# Side-chain replacements in a nanobody against an Acinetobacter DUF3168 protein

The target is a DUF3168 domain-containing protein from Acinetobacter.

Target sequence: MKQLPIYRILKADAQVFGMLGERIYEDVAPEKTPLPYLVWTDLSGTPNTSLDNITNEDDVMYQVMVYSPNQKTALDIRAAVCNVLQEHSLIDQRIGHYESNTKLFARGFSGSWWLDR

Starting nanobody, numbered sequentially along the chain: EVQLVESGGGLVQPGGSLRLSCAASGFTFTSSDRIGWVRRAPGKGEELVARLYLEDGSTSYADSVKGRFTISADISKNTAYLQMNSLRVEDTAVYYCARRPSDDDDYYKAKIYWGQGTLVTVSS

A model of the two together, with the target as the first chain:
């Protein structure tokens, strides 16, 4: 199965690249990655997720999360990333939390890649 | 130029029916097209409620609308439809026609073509 083209699509957008540079990672960012950064995750193989959308072989679910010590920065990056990804996929719901361990705002969304059969 | 134009939205009582239309212009639907109806309720994300694969006519539906909604297309009129029956208040949303061409070897990068949306309000 091909990897979702999230890195390639986001890197190509001038606004997103201006905010994140190349700090766009699948699953986990390297230790001591400069802030802000983005982590995305392919959810198609995740257990205990709602199966109504995930078990449809035509769709690949994903999640994006932006991390920043500044809430407004995290929200602004999420909006820019969402604007780019909504041209290629469906946007489901916005998600977010504050990570007390690292003192970072996490702001993101989930979506799905609408595929061929 | 390339456009999808939805129509048929409006105010309807619970239990009622509406038929949405999606007229394509600037291009002709082909067998490689996947047509979908996506809705966005206030404060909610985009939900793909109905999908039609033109190559073989197969359809699929979200569980929330299965048995109540029917997607179809009339290729001679270059138009897709969503028949919505037994409407519920929870079906209140802006409904978008969406086209995803399924062509070459880079199908993950194909853009979704969206219509402008038509508002459906289900209220007593």
């Amino acid at each position: 199965m091909k990897q979702l083209p999230i890195y390639r699509i986001l890197k190509a957008d001038a606004q997103v690249f201006g905010m994140l540079g190349e700090r766009i990672y699948e699953d986990v960012a390297p230790e001591k990655t400069p802030l802000p950064y983005l982590v995305w995750t392919d959810l198609s193989g995740t257990p205990n997720t709602s199966l109504d959308n995930i078990t449809n072989e035509d769709d690949v679910m994903y999640q994006v999360m932006v991390y920043s010590p500044n809430q407004k920065t995290a929200l602004d990056i999420r909006a820019a990333v969402c604007n780019v990804l909504q041209e290629h996929s469906l946007i489901d719901q916005r998600i977010g939390h504050y990570e007390s361990n690292t003192k970072l705002f996490a702001r993101g969304f989930s979506g799905s890649w609408w595929l061929d059969r | 130029e390339v456009q999808l134009v939805e129509s048929g939205g409006g105010l309807v009582q619970p239990g009622g029916s509406l038929r949405l239309s999606c007229a394509a212009s600037g291009f002709t639907f082909t067998s490689s097209d996947r047509i979908g109806w996506v809705r966005r309720a206030p404060g909610k994300g985009e939900e793909l409620v109905a999908r039609l694969y033109l190559e073989d006519g197969s359809t699929s539906y979200a569980d929330s609308v299965k048995g109540r909604f029917t997607i179809s297309a009339d290729i001679s009129k270059n138009t897709a439809y969503l028949q919505m029956n037994s409407l519920r208040v929870e079906d209140t949303a802006v409904y978008y026609c969406a086209r995803r061409p399924s062509d070459d070897d880079d199908y993950y990068k194909a853009k979704i073509y969206w219509g402008q949306g038509t508002l459906v309000t289900v209220s007593s």

All structures and binding effects here are model predictions, so experiments might show something different.

## CDR2 and the CDR3 contact surface

Q: Binder leucine 54, in CDR2, makes no steady target contact. Does changing leucine 54 to proline give a tighter or looser binder than the starting design?

A: Neither; predicted affinity is about the same, so the starting design remains the incumbent, the best so far. Proline makes no steady contact either.

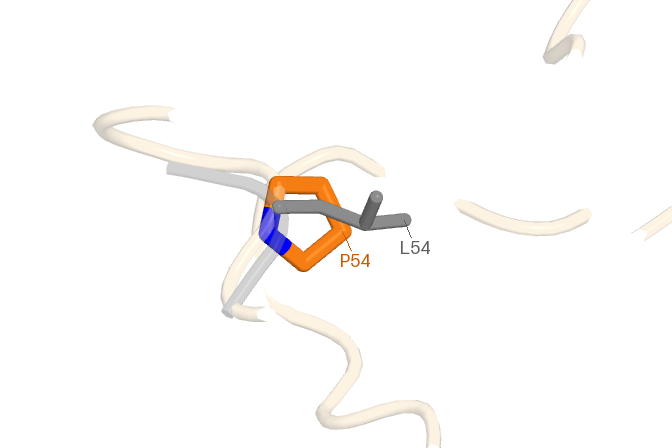
Leucine 54 to proline, with the old side chain gray and the new orange; target residues, blue elsewhere, are too distant to appear. Each close-up shows one of several predicted models, with close polar atoms joined by dashes; the description keeps to bonds found in a majority of the models.

Q: In CDR3, Tyr108 lies against target Lys2, Leu4, Pro5, Trp113 and Leu115 and hydrogen-bonds to the Lys2 backbone. Would tyrosine 108 to phenylalanine be a step backward?

A: No, the prediction is more like standing still. The Lys2 hydrogen bond goes but the packing stays, suggesting that the hydroxyl is dispensable.

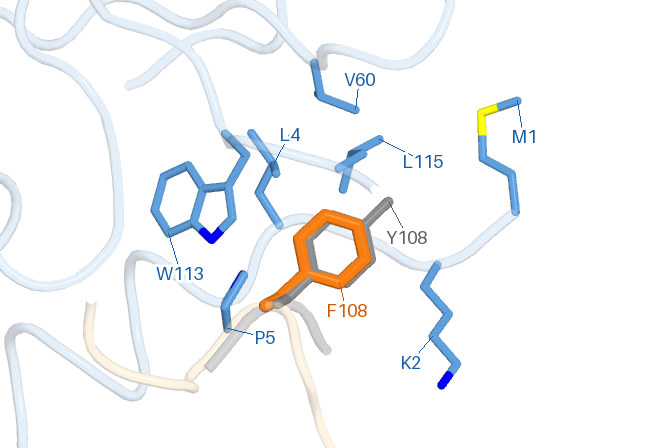
Tyrosine 108 to phenylalanine among target Lys2, Leu4, Pro5, Trp113 and Leu115.

Q: CDR2's Arg51 forms salt bridges with target Asp58 and Asp59. In CDR3, Ser102 hydrogen-bonds to target Asp116, and Ile112 rests on target His88, Ser89 and Trp114. Would combining arginine 51 to tyrosine, serine 102 to tyrosine and isoleucine 112 to lysine hurt binding?

A: Yes, it is predicted to hurt badly, and no reliable binding pose emerges. Lost salt bridges or a charge in a packed site could contribute, but no single replacement can be blamed.

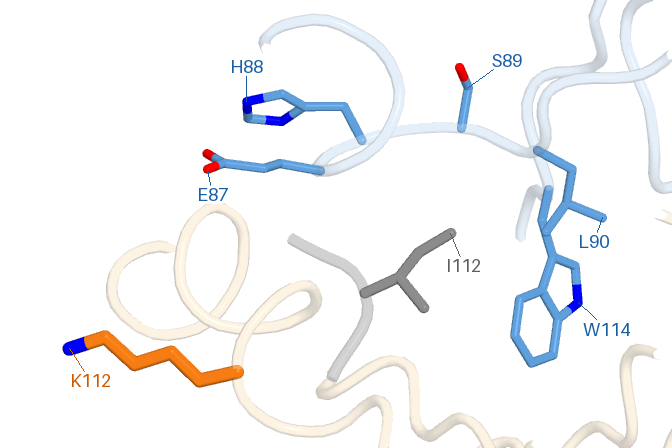
Isoleucine 112 to lysine, overlaid on the earlier pose, near target His88, Ser89 and Trp114.

Q: CDR3's Arg100 pairs with target Asp116, leans on target Trp114 and hydrogen-bonds to its backbone. Does arginine 100 to glutamate make binding tighter or looser?

A: Far looser, the model predicts, and it cannot place the variant confidently. A negative charge beside target Asp116 is probably repelled.

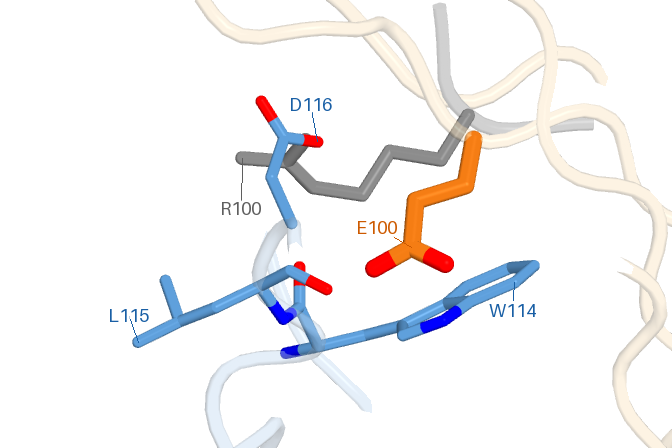
Arginine 100 to glutamate, overlaid on the earlier pose, beside target Trp114, Leu115 and Asp116.

Q: CDR1's Ser32 has no steady contact, while in CDR3 Asp105 grazes target Lys2 and Lys109 lies against the like-charged target Arg8. Would serine 32 to aspartate, aspartate 105 to glutamate and lysine 109 to arginine together be a step backward?

A: No, predicted binding holds level. Binder Asp32 and Glu105 have no steady partners. Arg109 adds contact with target Pro5 but keeps a positive charge near Arg8.

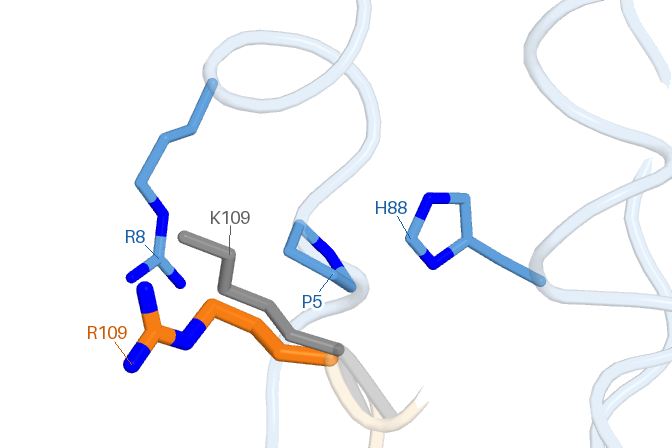
Lysine 109 to arginine beside target Pro5, Arg8 and His88.

## Around the end of CDR3

Q: Besides its side-chain packing, binder Ile112 shares a backbone hydrogen bond with target Glu87. Would isoleucine 112 to valine hurt how the binder sticks?

A: Yes, the predicted loss is large, with no dependable pose. Valine is just one carbon smaller, which suggests that reach matters here.

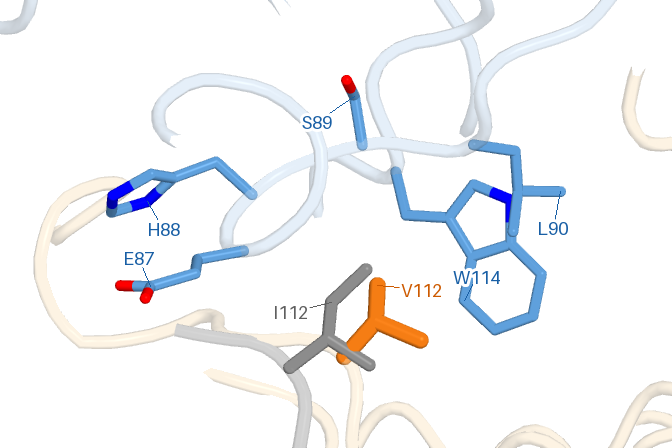
Isoleucine 112 to valine near target Glu87, His88, Ser89, Leu90 and Trp114.

Q: CDR2's Tyr53 touches target Arg117, while binder Lys109 and Ile112 both contact target His88. Is a variant with tyrosine 53 to leucine, lysine 109 to arginine and isoleucine 112 to glutamine tighter or looser?

A: Looser by prediction, and its pose is uncertain. Arg109 was tolerated earlier, so suspicion falls on the polar glutamine or the lost ring, without separating them.

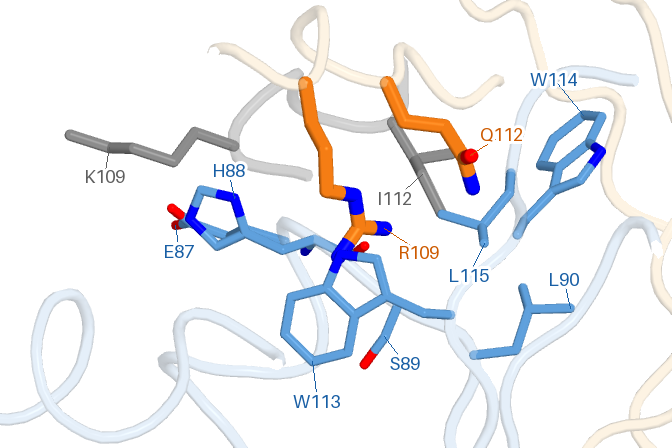
Isoleucine 112 to glutamine and lysine 109 to arginine, overlaid on the earlier pose, near target Glu87, His88, Trp113 and Trp114.

Q: Would isoleucine 112 to leucine, at the same site against target His88, Ser89 and Trp114, be a step backward?

A: No, computed binding stays about level. Leucine keeps those contacts and the backbone bond, and also reaches target Leu90. A hydrophobic side chain of this size apparently suffices.

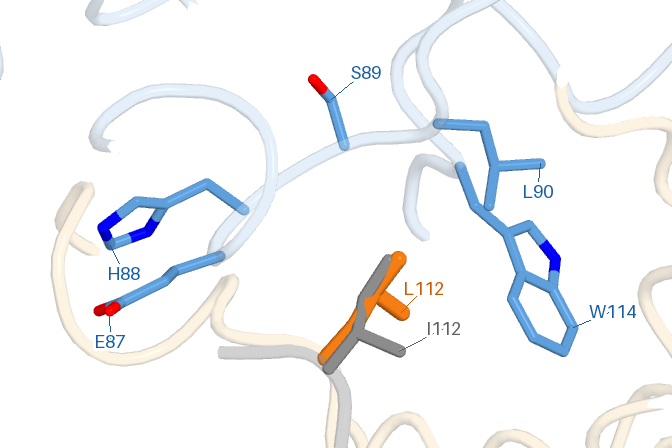
Isoleucine 112 to leucine beside target His88, Ser89, Leu90 and Trp114.

## CDR3 near target Asp116 and Arg8

Q: Binder Ser102 hydrogen-bonds to target Asp116. Would serine 102 to threonine hurt binding?

A: No, little effect is expected. Threonine only brushes Asp116, and binder Arg51 loses its bridge to target Asp58, so neither interaction seems essential.

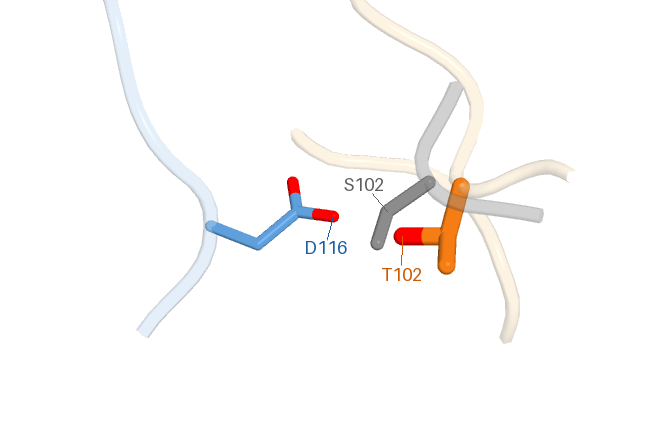
Serine 102 to threonine beside target Asp116.

Q: Binder Asp106 forms a salt bridge with target Arg8. Does aspartate 106 to tyrosine tighten or loosen binding?

A: Neither; modelled affinity roughly matches the incumbent's. Tyrosine gives up the bridge and grazes target Lys2. Binder Tyr107 now settles against target Arg8, perhaps compensating.

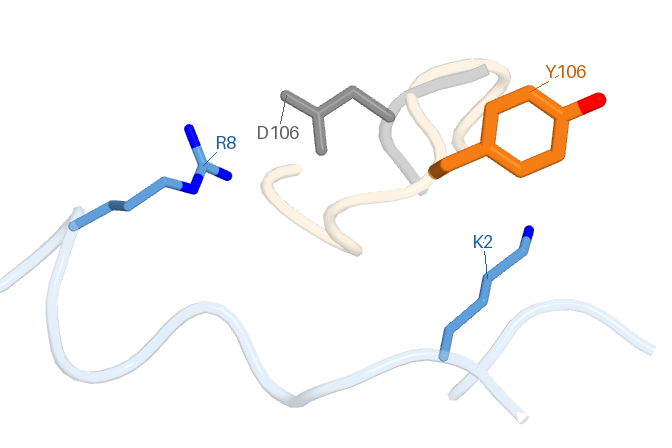
Aspartate 106 to tyrosine near target Lys2 and Arg8.

Q: Binder Tyr107 rests on target Leu115, Lys109 sits by target Arg8, and Ala110 skims target Glu87 and His88. Would tyrosine 107 to proline, lysine 109 to leucine and alanine 110 to threonine together be a step backward?

A: No, a predicted step forward, and all three enter the new incumbent. Leu109 nestles against target Pro5 and Ile9, while Pro107 and Thr110 make only light contact. Trading charge repulsion for hydrophobic packing is a plausible cause, though no replacement is isolated.

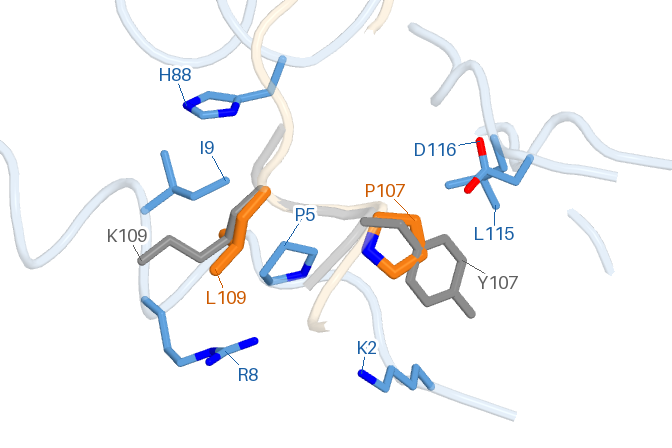
Lysine 109 to leucine and tyrosine 107 to proline near target Pro5, Arg8, Ile9 and Leu115.

## Around target His88 and Trp114

Q: Binder Arg100 pairs with target Asp116, Leu109 touches target Pro5 and Ile9, and Lys111 pairs with target Glu87. Would arginine 100 to lysine, leucine 109 to aspartate and lysine 111 to glutamine together hurt binding?

A: No, the model shows no real effect. Both salt bridges and the leucine packing disappear, but Lys100 hydrogen-bonds to the target backbone at His88 and Trp114, and Gln111 to target Glu87. These bonds may offset the losses, and Leu109 is evidently replaceable in this combination.

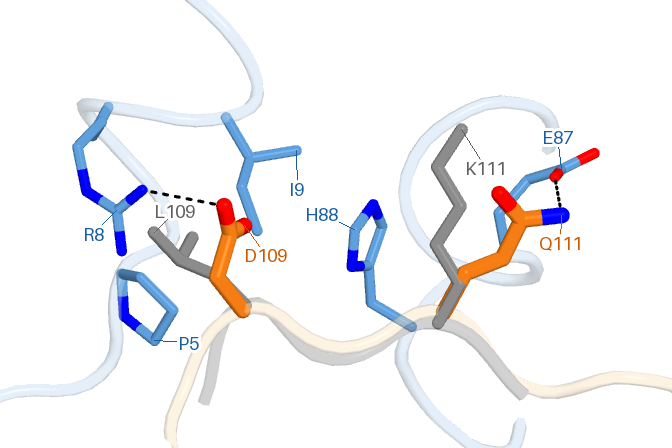
Leucine 109 to aspartate and lysine 111 to glutamine near target Pro5, Arg8, Ile9 and Glu87.

Q: In the current incumbent, Ile112 still lies against target His88 and Ser89. Is isoleucine 112 to valine tighter or looser in this setting?

A: Looser again, by prediction. Valine keeps the backbone bond and touches target Trp114 but leaves His88 and Ser89, consistent with being too short.

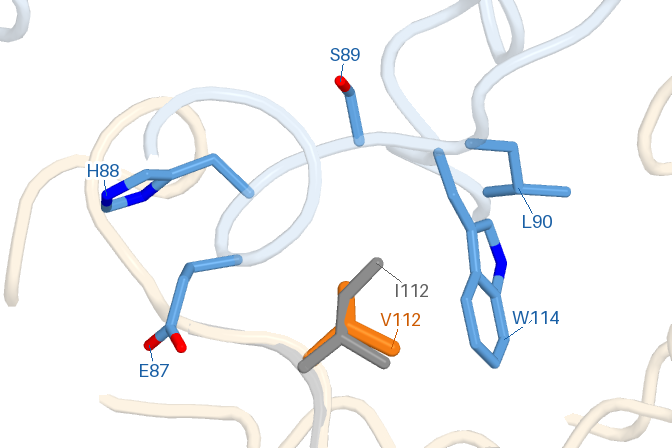
Isoleucine 112 to valine among target Glu87, His88, Ser89 and Trp114.

Q: Binder Arg100 engages target Trp114, Leu115 and Asp116. Would arginine 100 to tryptophan be a step backward?

A: No, predicted binding hardly moves, although tryptophan only skims target Leu90 and Trp114. The earlier glutamate penalty therefore looks more like repulsion than the cost of a missing salt bridge.

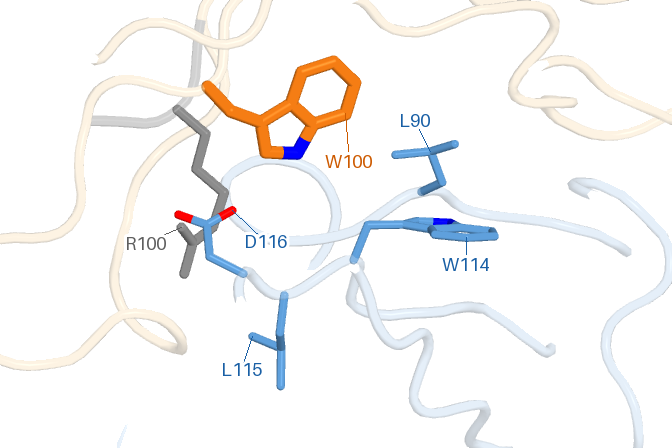
Arginine 100 to tryptophan near target Leu90, Trp114, Leu115 and Asp116.

Q: CDR2's Arg51 bridges to target Asp59 and leans on target Trp114. Would arginine 51 to leucine hurt binding?

A: Yes, it is predicted to hurt. Leucine keeps the Trp114 contact but cannot pair with an acid. This acidic patch probably favors a positive charge, although the Arg100 tryptophan variant lost the same bridge without penalty.

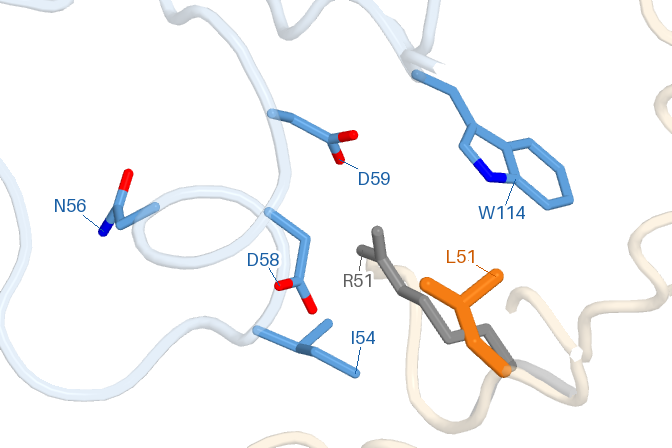
Arginine 51 to leucine near target Asn56, Asp58, Asp59 and Trp114.

## The middle of CDR3 and neighboring CDR1

Q: Pro101, in CDR3, has no steady target contact. Does proline 101 to phenylalanine give a tighter or looser binder?

A: Far tighter, the model predicts, and Phe101 joins the incumbent. It makes no steady contact either, so direct contacts do not explain the gain. Replacing a rigid proline may let the binder settle differently: framework Glu46 gains a hydrogen bond to target Gln86, and both Glu46 and Val38 gain contact with target Leu90.

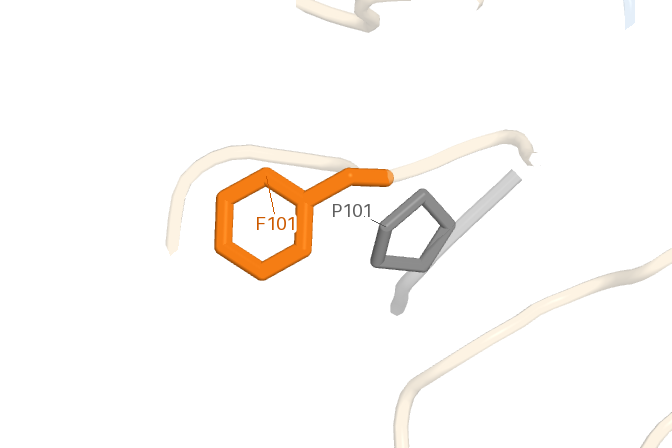
Proline 101 to phenylalanine, with no target residue near enough to draw.

Q: CDR1's Arg34 touches target Trp114 and pairs with Asp116. Binder Pro107 grazes target Leu115, and Thr110 now hydrogen-bonds to target His88 and Trp113. Would arginine 34 to tyrosine, proline 107 to tyrosine and threonine 110 to alanine together be a step backward?

A: Yes, predicted binding worsens. Tyr34 touches target Asp116 without a salt bridge, Tyr107 makes only light contact, and Ala110 keeps just its backbone bond to target His88. The lost polar interactions probably matter, but their shares are unknown.

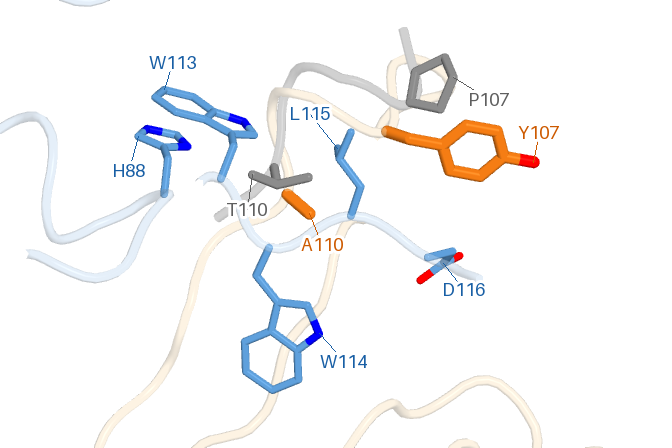
Threonine 110 to alanine and proline 107 to tyrosine near target His88, Trp113, Leu115 and Asp116.

Q: Binder Asp106 still pairs with target Arg8. Would aspartate 106 to isoleucine hurt how the binder sticks?

A: Yes, a large loss is predicted. Isoleucine finds no steady partner, and binder Glu46 loses its bond to target Gln86. Tyrosine was tolerated here earlier, perhaps because binder Tyr107, now proline, could cover Arg8. The lost bridge alone does not explain both results.

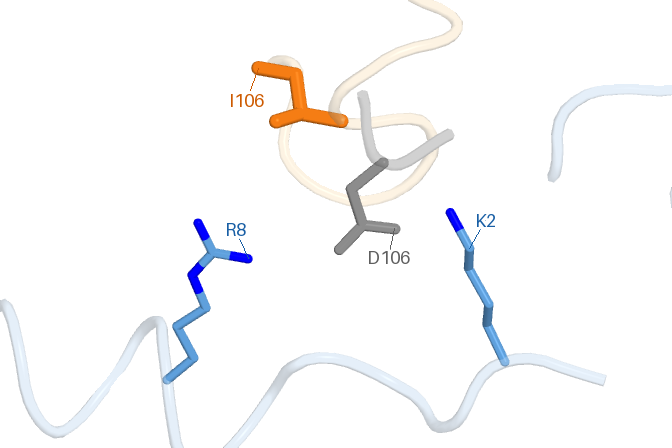
Aspartate 106 to isoleucine near target Lys2 and Arg8.

## The whole interface

The best design carries tyrosine 107 to proline, lysine 109 to leucine, alanine 110 to threonine and proline 101 to phenylalanine. It is predicted to bind far better than the start, with a confidently modelled interface.

Final sequence: EVQLVESGGGLVQPGGSLRLSCAASGFTFTSSDRIGWVRRAPGKGEELVARLYLEDGSTSYADSVKGRFTISADISKNTAYLQMNSLRVEDTAVYYCARRFSDDDDPYLTKIYWGQGTLVTVSS

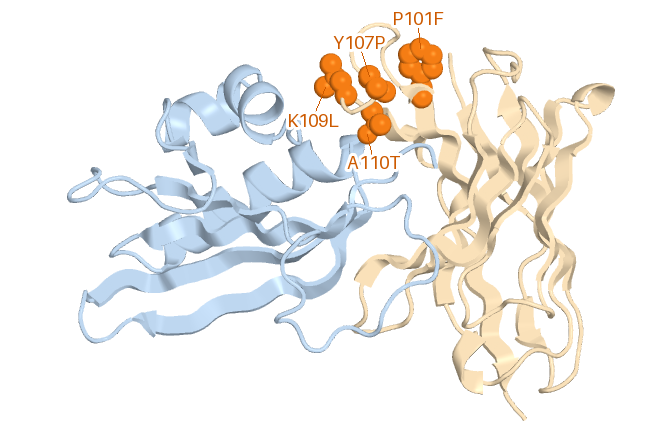
The final complex, with the target pale blue, the binder pale orange and the changed side chains as orange spheres.

The predictions favor hydrophobic CDR3 packing: an aromatic ring at binder position 108 against target Lys2, Leu4 and Leu115, and isoleucine or leucine at 112 against target His88 and Ser89. They favor Pro107, Leu109 and Thr110 as a set, with leucine on target Pro5 and Ile9 and threonine bonded to target His88 and Trp113. Phe101 is strongly favored, apparently for an indirect effect.

Charge pairs worth keeping are binder Arg51 with target Asp59, Asp106 with target Arg8 and, less certainly, Arg34 with target Asp116. Binder position 100 accepts arginine, tryptophan or, in combination, lysine. The predictions disfavor glutamate at 100, leucine at 51, isoleucine at 106 and valine at 112, and variants with several replacements also caution against polar or charged side chains at 112.